The target is a DUF302 domain-containing protein from Gammaproteobacteria, and the sequence used here may represent just one domain of it.

Target sequence: MRIWLAGILLMVAASVNAQDLYMARSQMAFPETMIALQKAIKVQGYTLSRVQRVDIGLTKSGFKTDRYRVVFFGKPEEIRELGDRYLDLVPYLPLKIAIFAEGDETLLLASSFEHLRPFYTQADIRKHFDVWETDLQHILEQVRLSE

The site spans a set of strands and the helices and loops beside them. The strands present hydrophobic side chains such as Leu21, Met23, Phe100, Leu107 and Leu109, with the charged Lys96, Glu102 and Glu105 nearby. The helices contribute Tyr92, His115 and Phe119. The binder is a 78-residue minibinder that meets this surface with its first two helices and the loop between them.

Starting binder sequence: MPEEILERMFKSVLPFVKSKKNRYAALLVIFHEAIQLLKAKRREKNGGKNEFLYDDDFYKEVEKLFKFILKLFEKYDQ

Modelled complex:
């Protein structure tokens, strides 16, 4: 068997340990991808909270043509309940996905909660992290599969 | 170990993003997560409370993280 296949297997084994970022590339342009993203969020059972423009005065020609937004979303009852019981989680709510234009394609990025797990040892908080990570990946995959 | 996690995140995004300007945009996402990680570390030190989260020392740490992330960009953006 070829040595590079063994190298690929080693890379796959390493990636199974933890994934810090979930990434997807959409073949659709930014406006169509934004619509697909918002639909995927709602289909997954989340409420859209807001869309924040991140065009922070950097108007270089490249940034002027490439849009960058962050879409915030959550389940209002879940956010209220967690915020009441775990005040230290409030800064990480609601969930978010970053969306960037790249030519005629669009990129989507979301962070996992892996880097936060050492600071939140309670079983119910970690269960929420697991569910949110699964839902984020489903949302990104649904957008990736959209035409 | 925020620096290690941020370096891991940045390295994972490099082969995914085709344009140099979008690498900068992705760096902003990673920087945002670095700030959230810093808040978590400070909250842990402060017994799980949000008190004194936004003092002068916090913003000095934010500046350090920002400089570290810029060094990562220079190191890996070739």
């Amino acid at each position: 068997m070829r040595i590079w296949l063994a190298g690929i297997l080693l890379m796959v084994a390493a990636s199974v340990n933890a994934q810090d970022l979930y990434m997807a590339r959409s073949q659709m342009a930014f406006p169509e991808t934004m619509i697909a993203l918002q639909k995927a969020i709602k289909v997954q059972g989340y409420t859209l909270s807001r869309v924040q423009r991140v065009d922070i005065g950097l108007t270089k020609s490249g940034f002027k043509t490439d849009r960058y937004r962050v879409v915030f979303f959550g389940k209002p009852e879940e956010i209220r309940e967690l915020g009441d019981r775990y005040l230290d989680l409030v800064p990480y709510l609601p969930l978010k996905i970053a969306i960037f234009a790249e030519g005629d394609e669009t990129l989507l990025l979301a962070s996992s909660f892996e880097h936060l797990r050492p600071f939140y040892t309670q079983a119910d908080i970690r269960k929420h992290f697991d569910v949110w990570e699964t839902d984020l990946q489903h949302i990104l995959e649904q957008v990736r599969l959209s035409e | 170990m925020p620096e290690e996690i941020l370096e891991r995140m940045f390295k994972s995004v490099l082969p995914f993003v085709k344009s140099k300007k979008n690498r900068y945009a992705a760096l902003l996402v990673i920087f945002h997560e670095a700030i959230q990680l810093l808040k978590a570390k400070r909250r842990e030190k402060n017994g799980g409370k949000n008190e004194f989260l936004y003092d002068d020392d916090f913003y000095k740490e934010v500046e350090k993280l920002f400089k570290f992330i810029l060094k990562l960009f220079e190191k890996y953006d070739q």

All structures and outcomes here are computed, with each effect judged at the interface of a predicted complex and none measured. Every candidate is built on the current lead, initially the starting design, and compared with it. Changes always refer to the binder.

The first candidate combines Phe16Trp and Leu37Asp, and its predicted affinity is far lower. In the current lead, Phe16 of the first helix lies against target Met23, Ala24, Arg25 and Leu107, while Leu37 of the second helix rests on target His115 and Phe119. The candidate has no reliable pose. A larger ring may crowd the strands, and a carboxylate may be poorly solvated beside aromatic rings, but these effects cannot be separated.

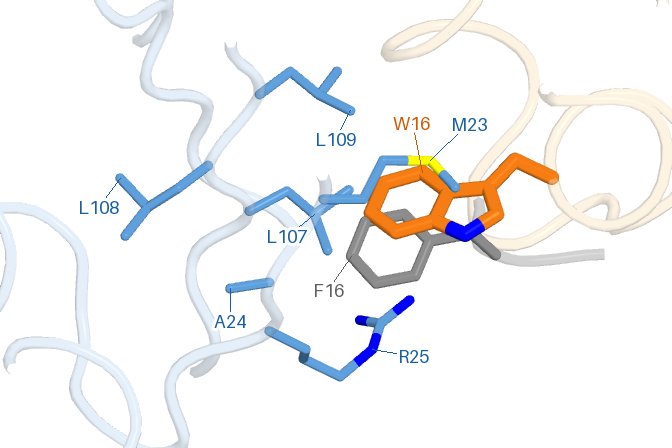
Phe16Trp is shown near target Met23, Ala24, Arg25 and Leu107, with the old side chain gray, the new one orange and target residues blue. The close-ups each come from a single predicted structure, whose polar contacts are dashed; only those that persist from model to model count as bonds in the text.

Ile5Arg with Ile30Lys is predicted to impair binding severely. Ile5, in the first helix, sits against target His115, and Ile30, in the second, grazes target Leu21. The calculation cannot place the altered binder with confidence. Both changes put a long, charged side chain where a hydrophobic one stood, which could disturb the interface or the binder's own packing.

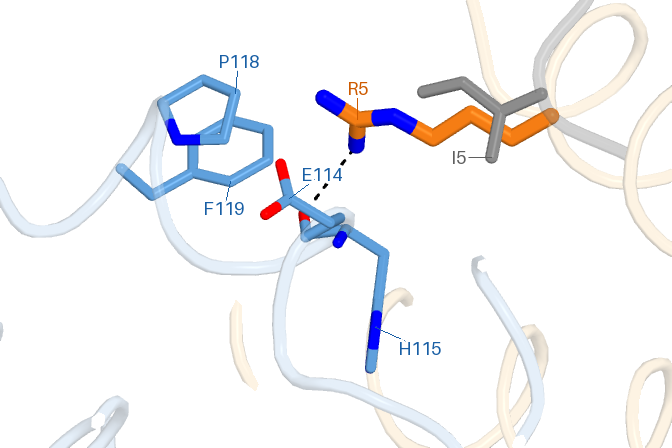
Ile5Arg is shown beside target His115, Pro118 and Phe119.

Lys21Val and Leu28Trp, both in the second helix, together score far below the current lead. Lys21 lies along target Phe63 and forms a salt bridge with Asp66, and Leu28 touches target Tyr68. Valine cannot keep the salt bridge and tryptophan needs much more room, but without a dependable model of the complex it is unclear which matters.

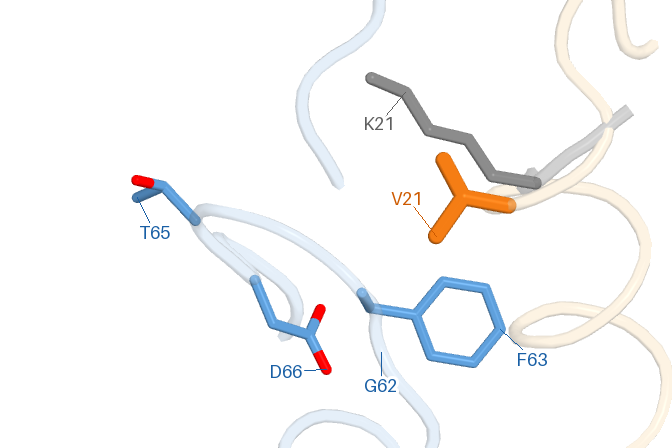
Lys21Val is shown near target Phe63, Thr65 and Asp66.

Arg8Tyr, made alone, is strongly disfavored by the calculation. Arg8 reaches from the first helix to form a salt bridge with target Asp20, and with tyrosine there no trustworthy pose emerges. A neutral ring cannot balance a carboxylate, so the charge pair probably helps anchor this helix.

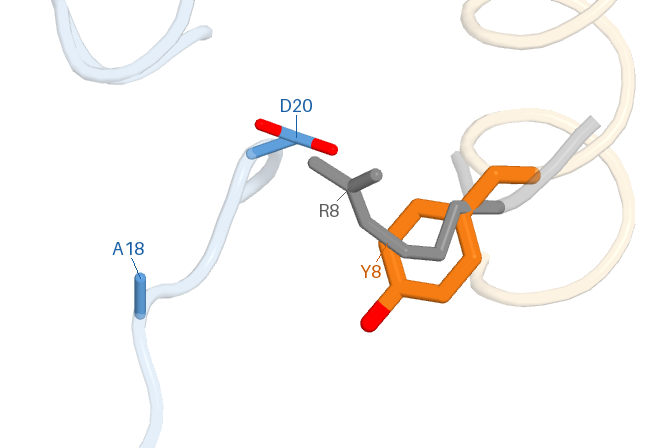
Arg8Tyr is shown with target Ala18 and Asp20.

Leu37Thr is predicted to improve binding, and this candidate becomes the current lead. Leucine contacts target His115 and Phe119, whereas threonine keeps only Phe119. Elsewhere, binder Ser19 loses a hydrogen bond to target Glu102, and binder Tyr24 and Leu28 leave target Phe63 and Tyr68. These losses do not explain the gain, though a small, uncharged side chain may let the helix settle more comfortably.

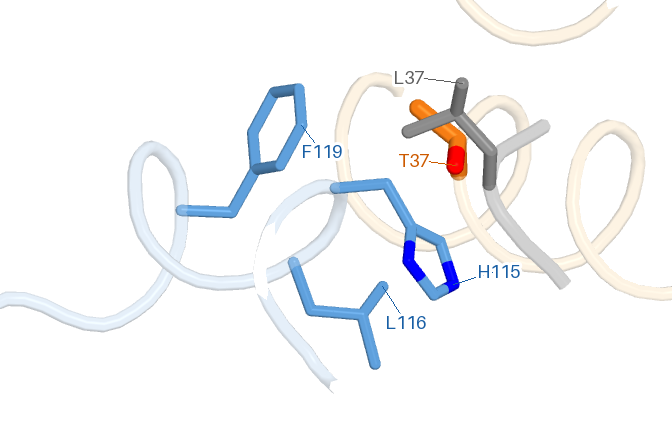
Leu37Thr is shown beside target His115, Leu116 and Phe119.

With Met1Tyr and Val13Glu, predicted affinity is much lower. Met1, at the binder's N-terminus, only brushes target Phe119, and Val13 in the first helix sits on target Met23. No convincing pose is found. Burying a carboxylate against methionine would plausibly be costly, although the tyrosine may also contribute.

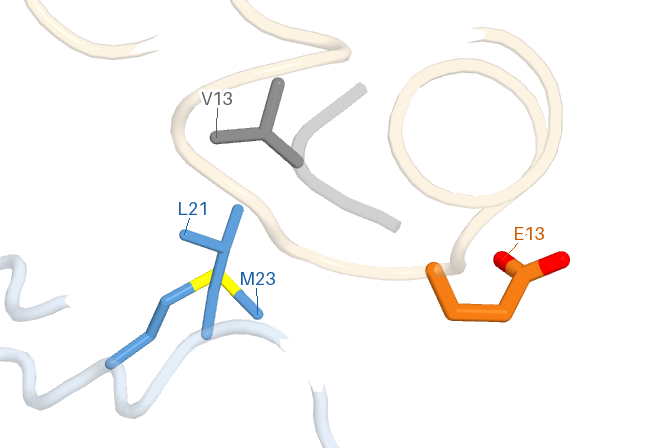
Val13Glu is shown near target Leu21 and Met23, with the variant laid onto the earlier design's pose.

The next candidate carries Ala26Leu, Gln36Phe and Glu44Ile, all in the second helix, and scores below the current lead. Leu26 settles on target Phe100 and Leu109, which alanine scarcely reaches. Phe36 keeps the contact with target Tyr92, adds a backbone hydrogen bond to it and touches Lys96, while Ile44 stays on target Phe119. However, binder Ala25 loses its backbone hydrogen bond to target Tyr68, and binder Glu33 and Ala40 slip off target His115 and Phe119. The added bulk may shift the helix unfavorably.

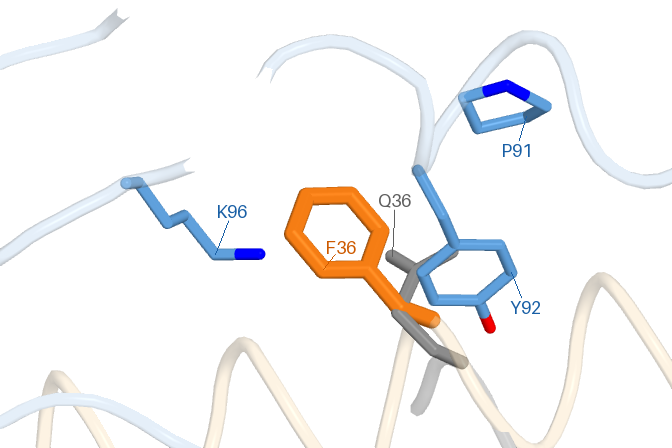
Gln36Phe is shown with target Pro91, Tyr92 and Lys96.

Ala25Arg, Ala40Lys and Glu44Asp are together disfavored by the calculation. Along the second helix, Ala25 nestles against target Tyr68 and Phe100, and Ala40 and Glu44 both meet target Phe119. The new pose is too uncertain to interpret. Alanines often mark places of close approach, where long, charged side chains may not fit.

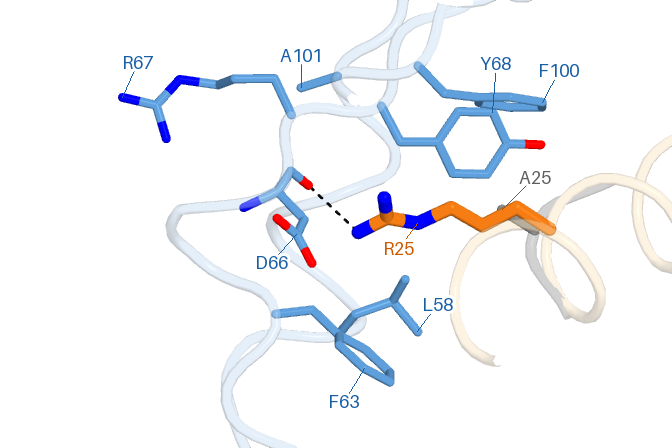
Ala25Arg is shown among target Phe63, Asp66, Tyr68 and Phe100.

Ser19Thr with Arg23Leu scores above the current lead, and both changes are carried forward. In the connecting loop, Ser19 makes a backbone hydrogen bond to target Glu102, which Thr19 only grazes in this model. Position 23, in the second helix, has no consistent target contact before or after. Binder Ala26 now rests on target Phe100, so the benefit may be indirect, but the contacts give no clear explanation.

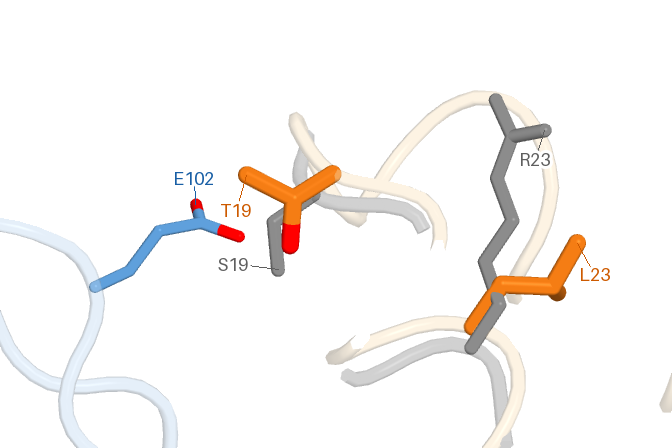
Ser19Thr and Arg23Leu are shown with target Glu102.

For Val13Ile with Gln36Leu, predicted affinity is lower. Ile13 makes real contact with target Leu21, where valine only skims Leu21 and Met23. Leu36 stays on target Tyr92 and adds a backbone hydrogen bond to it. Binder Glu33 gains a hydrogen bond to target Ser111, while binder Ile30 leaves target Leu21. The contacts do not account for the decline, though this is the second disfavored candidate with a hydrophobic residue at position 36.

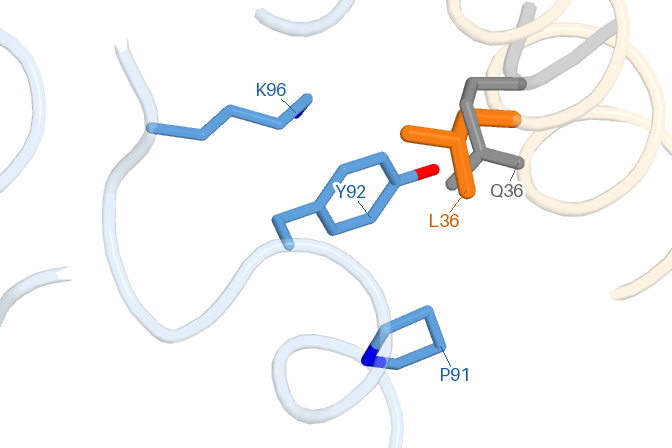
Gln36Leu is shown beside target Pro91, Tyr92 and Lys96.

Ser12Gln, Ala26Met and Glu44Gln are jointly predicted to improve binding, giving a new current lead. In the first helix, Ser12 hardly reaches target Leu21 and Met23, while the longer Gln12 hydrogen bonds to target Asp20. Met26 extends alanine's contact with target Phe100 to Leu107 and Leu109, and Gln44 remains on target Phe119. Binder Ala25 and Ile30 lose a backbone hydrogen bond to target Tyr68 and contact with target Leu21, respectively. Flexible methionine may suit this hydrophobic patch, although no change is isolated.

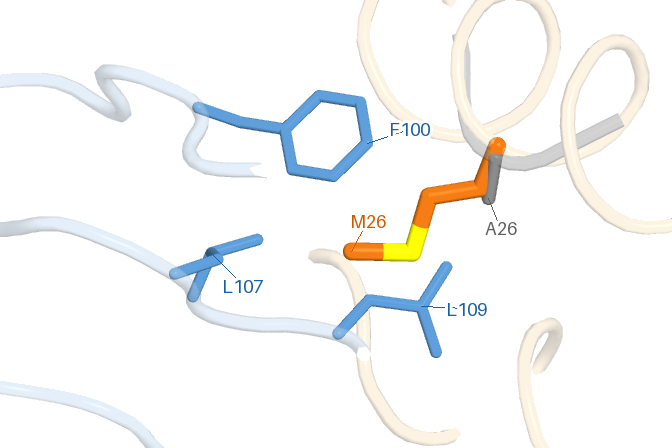
Ala26Met is shown against target Phe100, Leu107 and Leu109.

The combination of Ile5Ala, Lys21Leu and Val29His is predicted to impair binding. Ala5 all but loses target His115, and Leu21 exchanges the salt bridge with target Asp66 for contact with Lys64. In the second helix, His29 keeps valine's contact with target Leu109 and hydrogen bonds to Tyr68. Meanwhile, binder Gln12, Met26 and Glu33 lose their hydrogen bond to target Asp20 and their packing on Leu109 and His115, respectively. Looser packing may outweigh the new polar contact.

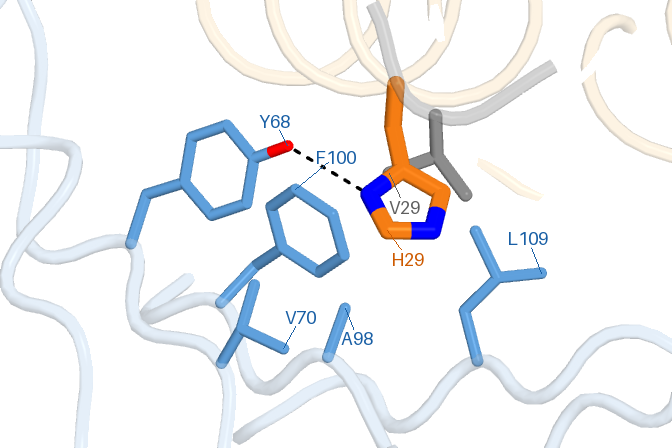
Val29His is shown among target Tyr68, Ala98, Phe100 and Leu109.

Ile5Val with Lys21Ile is favored by the calculation, and the current lead takes on both changes. Val5 retains the contact with target His115. Ile21 gives up the salt bridge with target Asp66 and lies against Lys64 and Thr65 in the same loop. That salt bridge thus appears dispensable. Valine and leucine at position 21 appeared in disfavored candidates, but their accompanying changes prevent a ranking of these side chains.

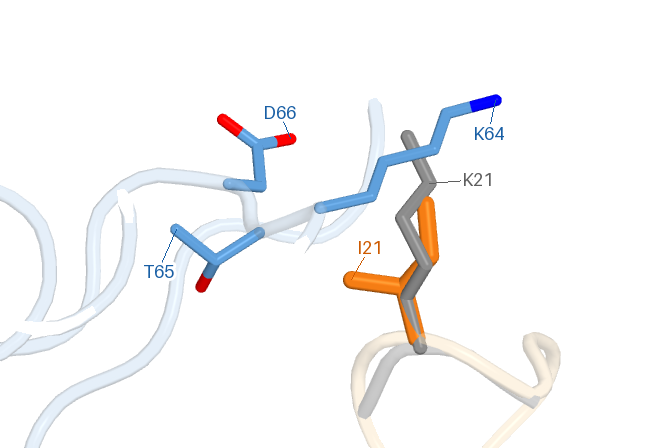
Lys21Ile is shown beside target Lys64, Thr65 and Asp66.

Met1Tyr, Ile21Glu and Ala25Ile together score far below the current lead. Beforehand, Met1 touches target Phe119, Ile21 lies on target Lys64 and Thr65, and Ala25 fits against target Tyr68 and Phe100. Afterwards, the binder's placement is unresolved. Glutamate might be repelled by target Asp66, and isoleucine, like arginine earlier, may be too large for position 25.

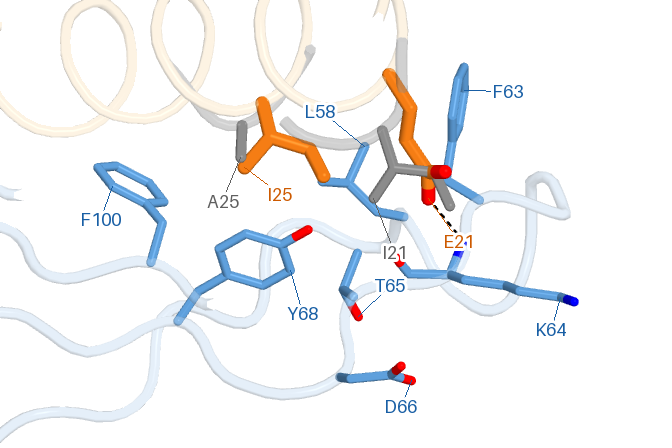
Ala25Ile and Ile21Glu are shown near target Lys64, Thr65, Asp66, Tyr68 and Phe100.

Lys18Arg with Glu33Asp gives a much lower predicted affinity. In the loop, Arg18 reproduces lysine's contacts, including the backbone hydrogen bond to target Glu102, the salt bridge with Glu105 and the close approach to the like-charged Arg25. In the second helix, Asp33 keeps the salt bridge with target Lys96 but hydrogen bonds to Ser111 instead of His115. Binder Thr19 also loses its hold on target Glu102. The shorter acid may pull the helix out of position, so preserving charge need not preserve fit.

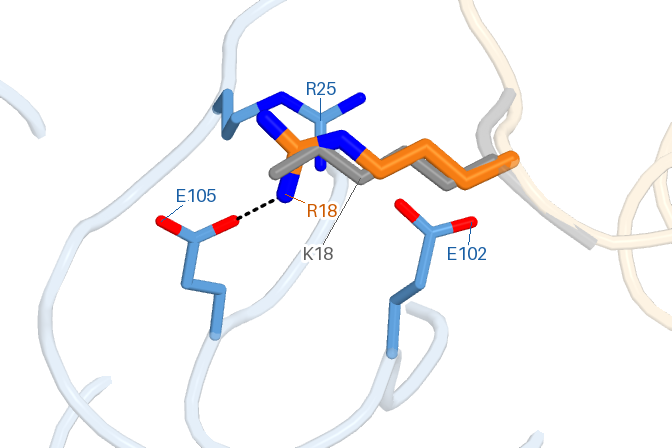
Lys18Arg is shown with target Arg25, Glu102 and Glu105.

On its own, Arg43Trp is predicted to impair binding greatly. Arg43, late in the second helix, hydrogen bonds to target Tyr92, whereas tryptophan leans on target Asp88 and hydrogen bonds there. Distant contacts rearrange too, with binder Asn22 leaving target Leu107 and binder Leu28 moving from target Leu58 to Ile56. The rigid ring seems a poor substitute for a long, charged donor.

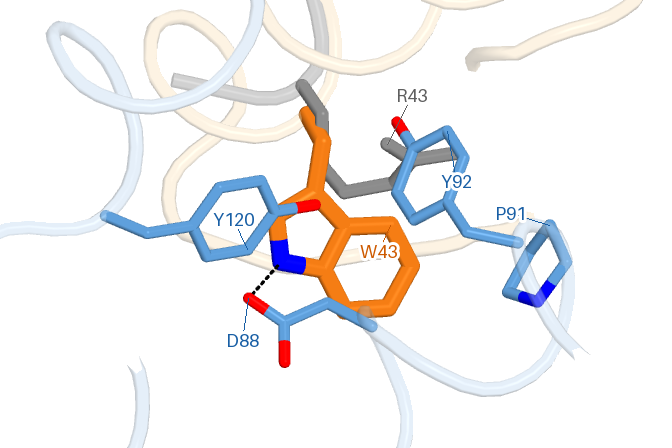
Arg43Trp is shown near target Asp88, Pro91, Tyr92 and Tyr120.

Arg43Gly is also strongly disfavored by the calculation. Glycine makes no lasting target contact, so the hydrogen bond to target Tyr92 disappears, and new backbone hydrogen bonds from binder Ala25 and Gln36 do not compensate. Glycine can also destabilize a helix. Since both a bulky and a minimal replacement fare poorly, arginine's own chemistry probably matters.

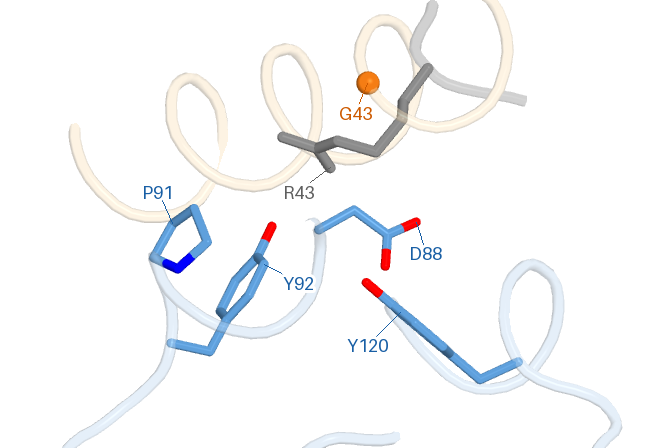
Arg43Gly is shown with target Asp88, Pro91, Tyr92 and Tyr120.

Met26Gln with Ala40Glu scores far below the current lead. Gln26 stays on target Phe100 and Leu109 but loses Leu107, placing an amide on a hydrophobic patch. Glu40 keeps alanine's contact with target Phe119 and hydrogen bonds to Tyr92 and Tyr120, while binder Arg43 loses its bond to Tyr92. Either burying polar groups or displacing the arginine could explain the result.

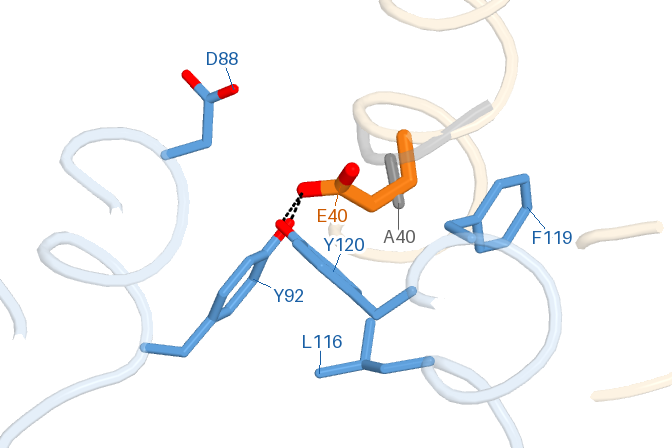
Ala40Glu is shown among target Tyr92, Phe119 and Tyr120.

The best design overall is the lead that emerged from Ile5Val with Lys21Ile, which also carries Leu37Thr, Ser19Thr, Arg23Leu, Ser12Gln, Ala26Met and Glu44Gln. Its predicted affinity is far higher than that of the start, and its interface is modelled with confidence.

Final binder sequence: MPEEVLERMFKQVLPFVKTKINLYAMLLVIFHEAIQTLKAKRRQKNGGKNEFLYDDDFYKEVEKLFKFILKLFEKYDQ

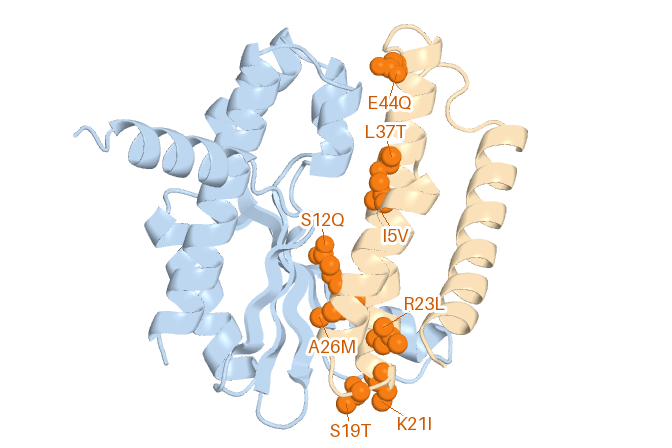
The whole final complex is shown with the target pale blue, the binder pale orange and the side chains that differ from the start as orange spheres.

For this target, the predictions favor closely fitted hydrophobic side chains over the strands: binder Phe16 on target Met23 and Leu107, Met26 across Phe100, Leu107 and Leu109, and Val29 on Tyr68 and Leu109. Binder Val5 and Met9 cover target His115, and Ile21 lies along the target's Lys64 and Thr65. Small residues appear to suit binder positions 25, 37 and 40, with alanine against target Tyr68 and Phe100, and threonine and alanine against Phe119.

Around this packing, the predictions favor polar groups of the right reach. The clearest cases, each tested alone, are binder Arg8 facing target Asp20 and binder Arg43 facing target Tyr92. The best design also retains Glu33 between target Lys96 and His115, and Lys18 and Asn22 at target Glu102. The things to avoid, on evidence mostly from combined changes, are charged or polar groups on the hydrophobic patches, bulk at the alanines, a shorter acid at position 33 and hydrophobic replacements for Gln36. New hydrogen bonds are no guarantee of better predicted binding, especially when they displace existing contacts.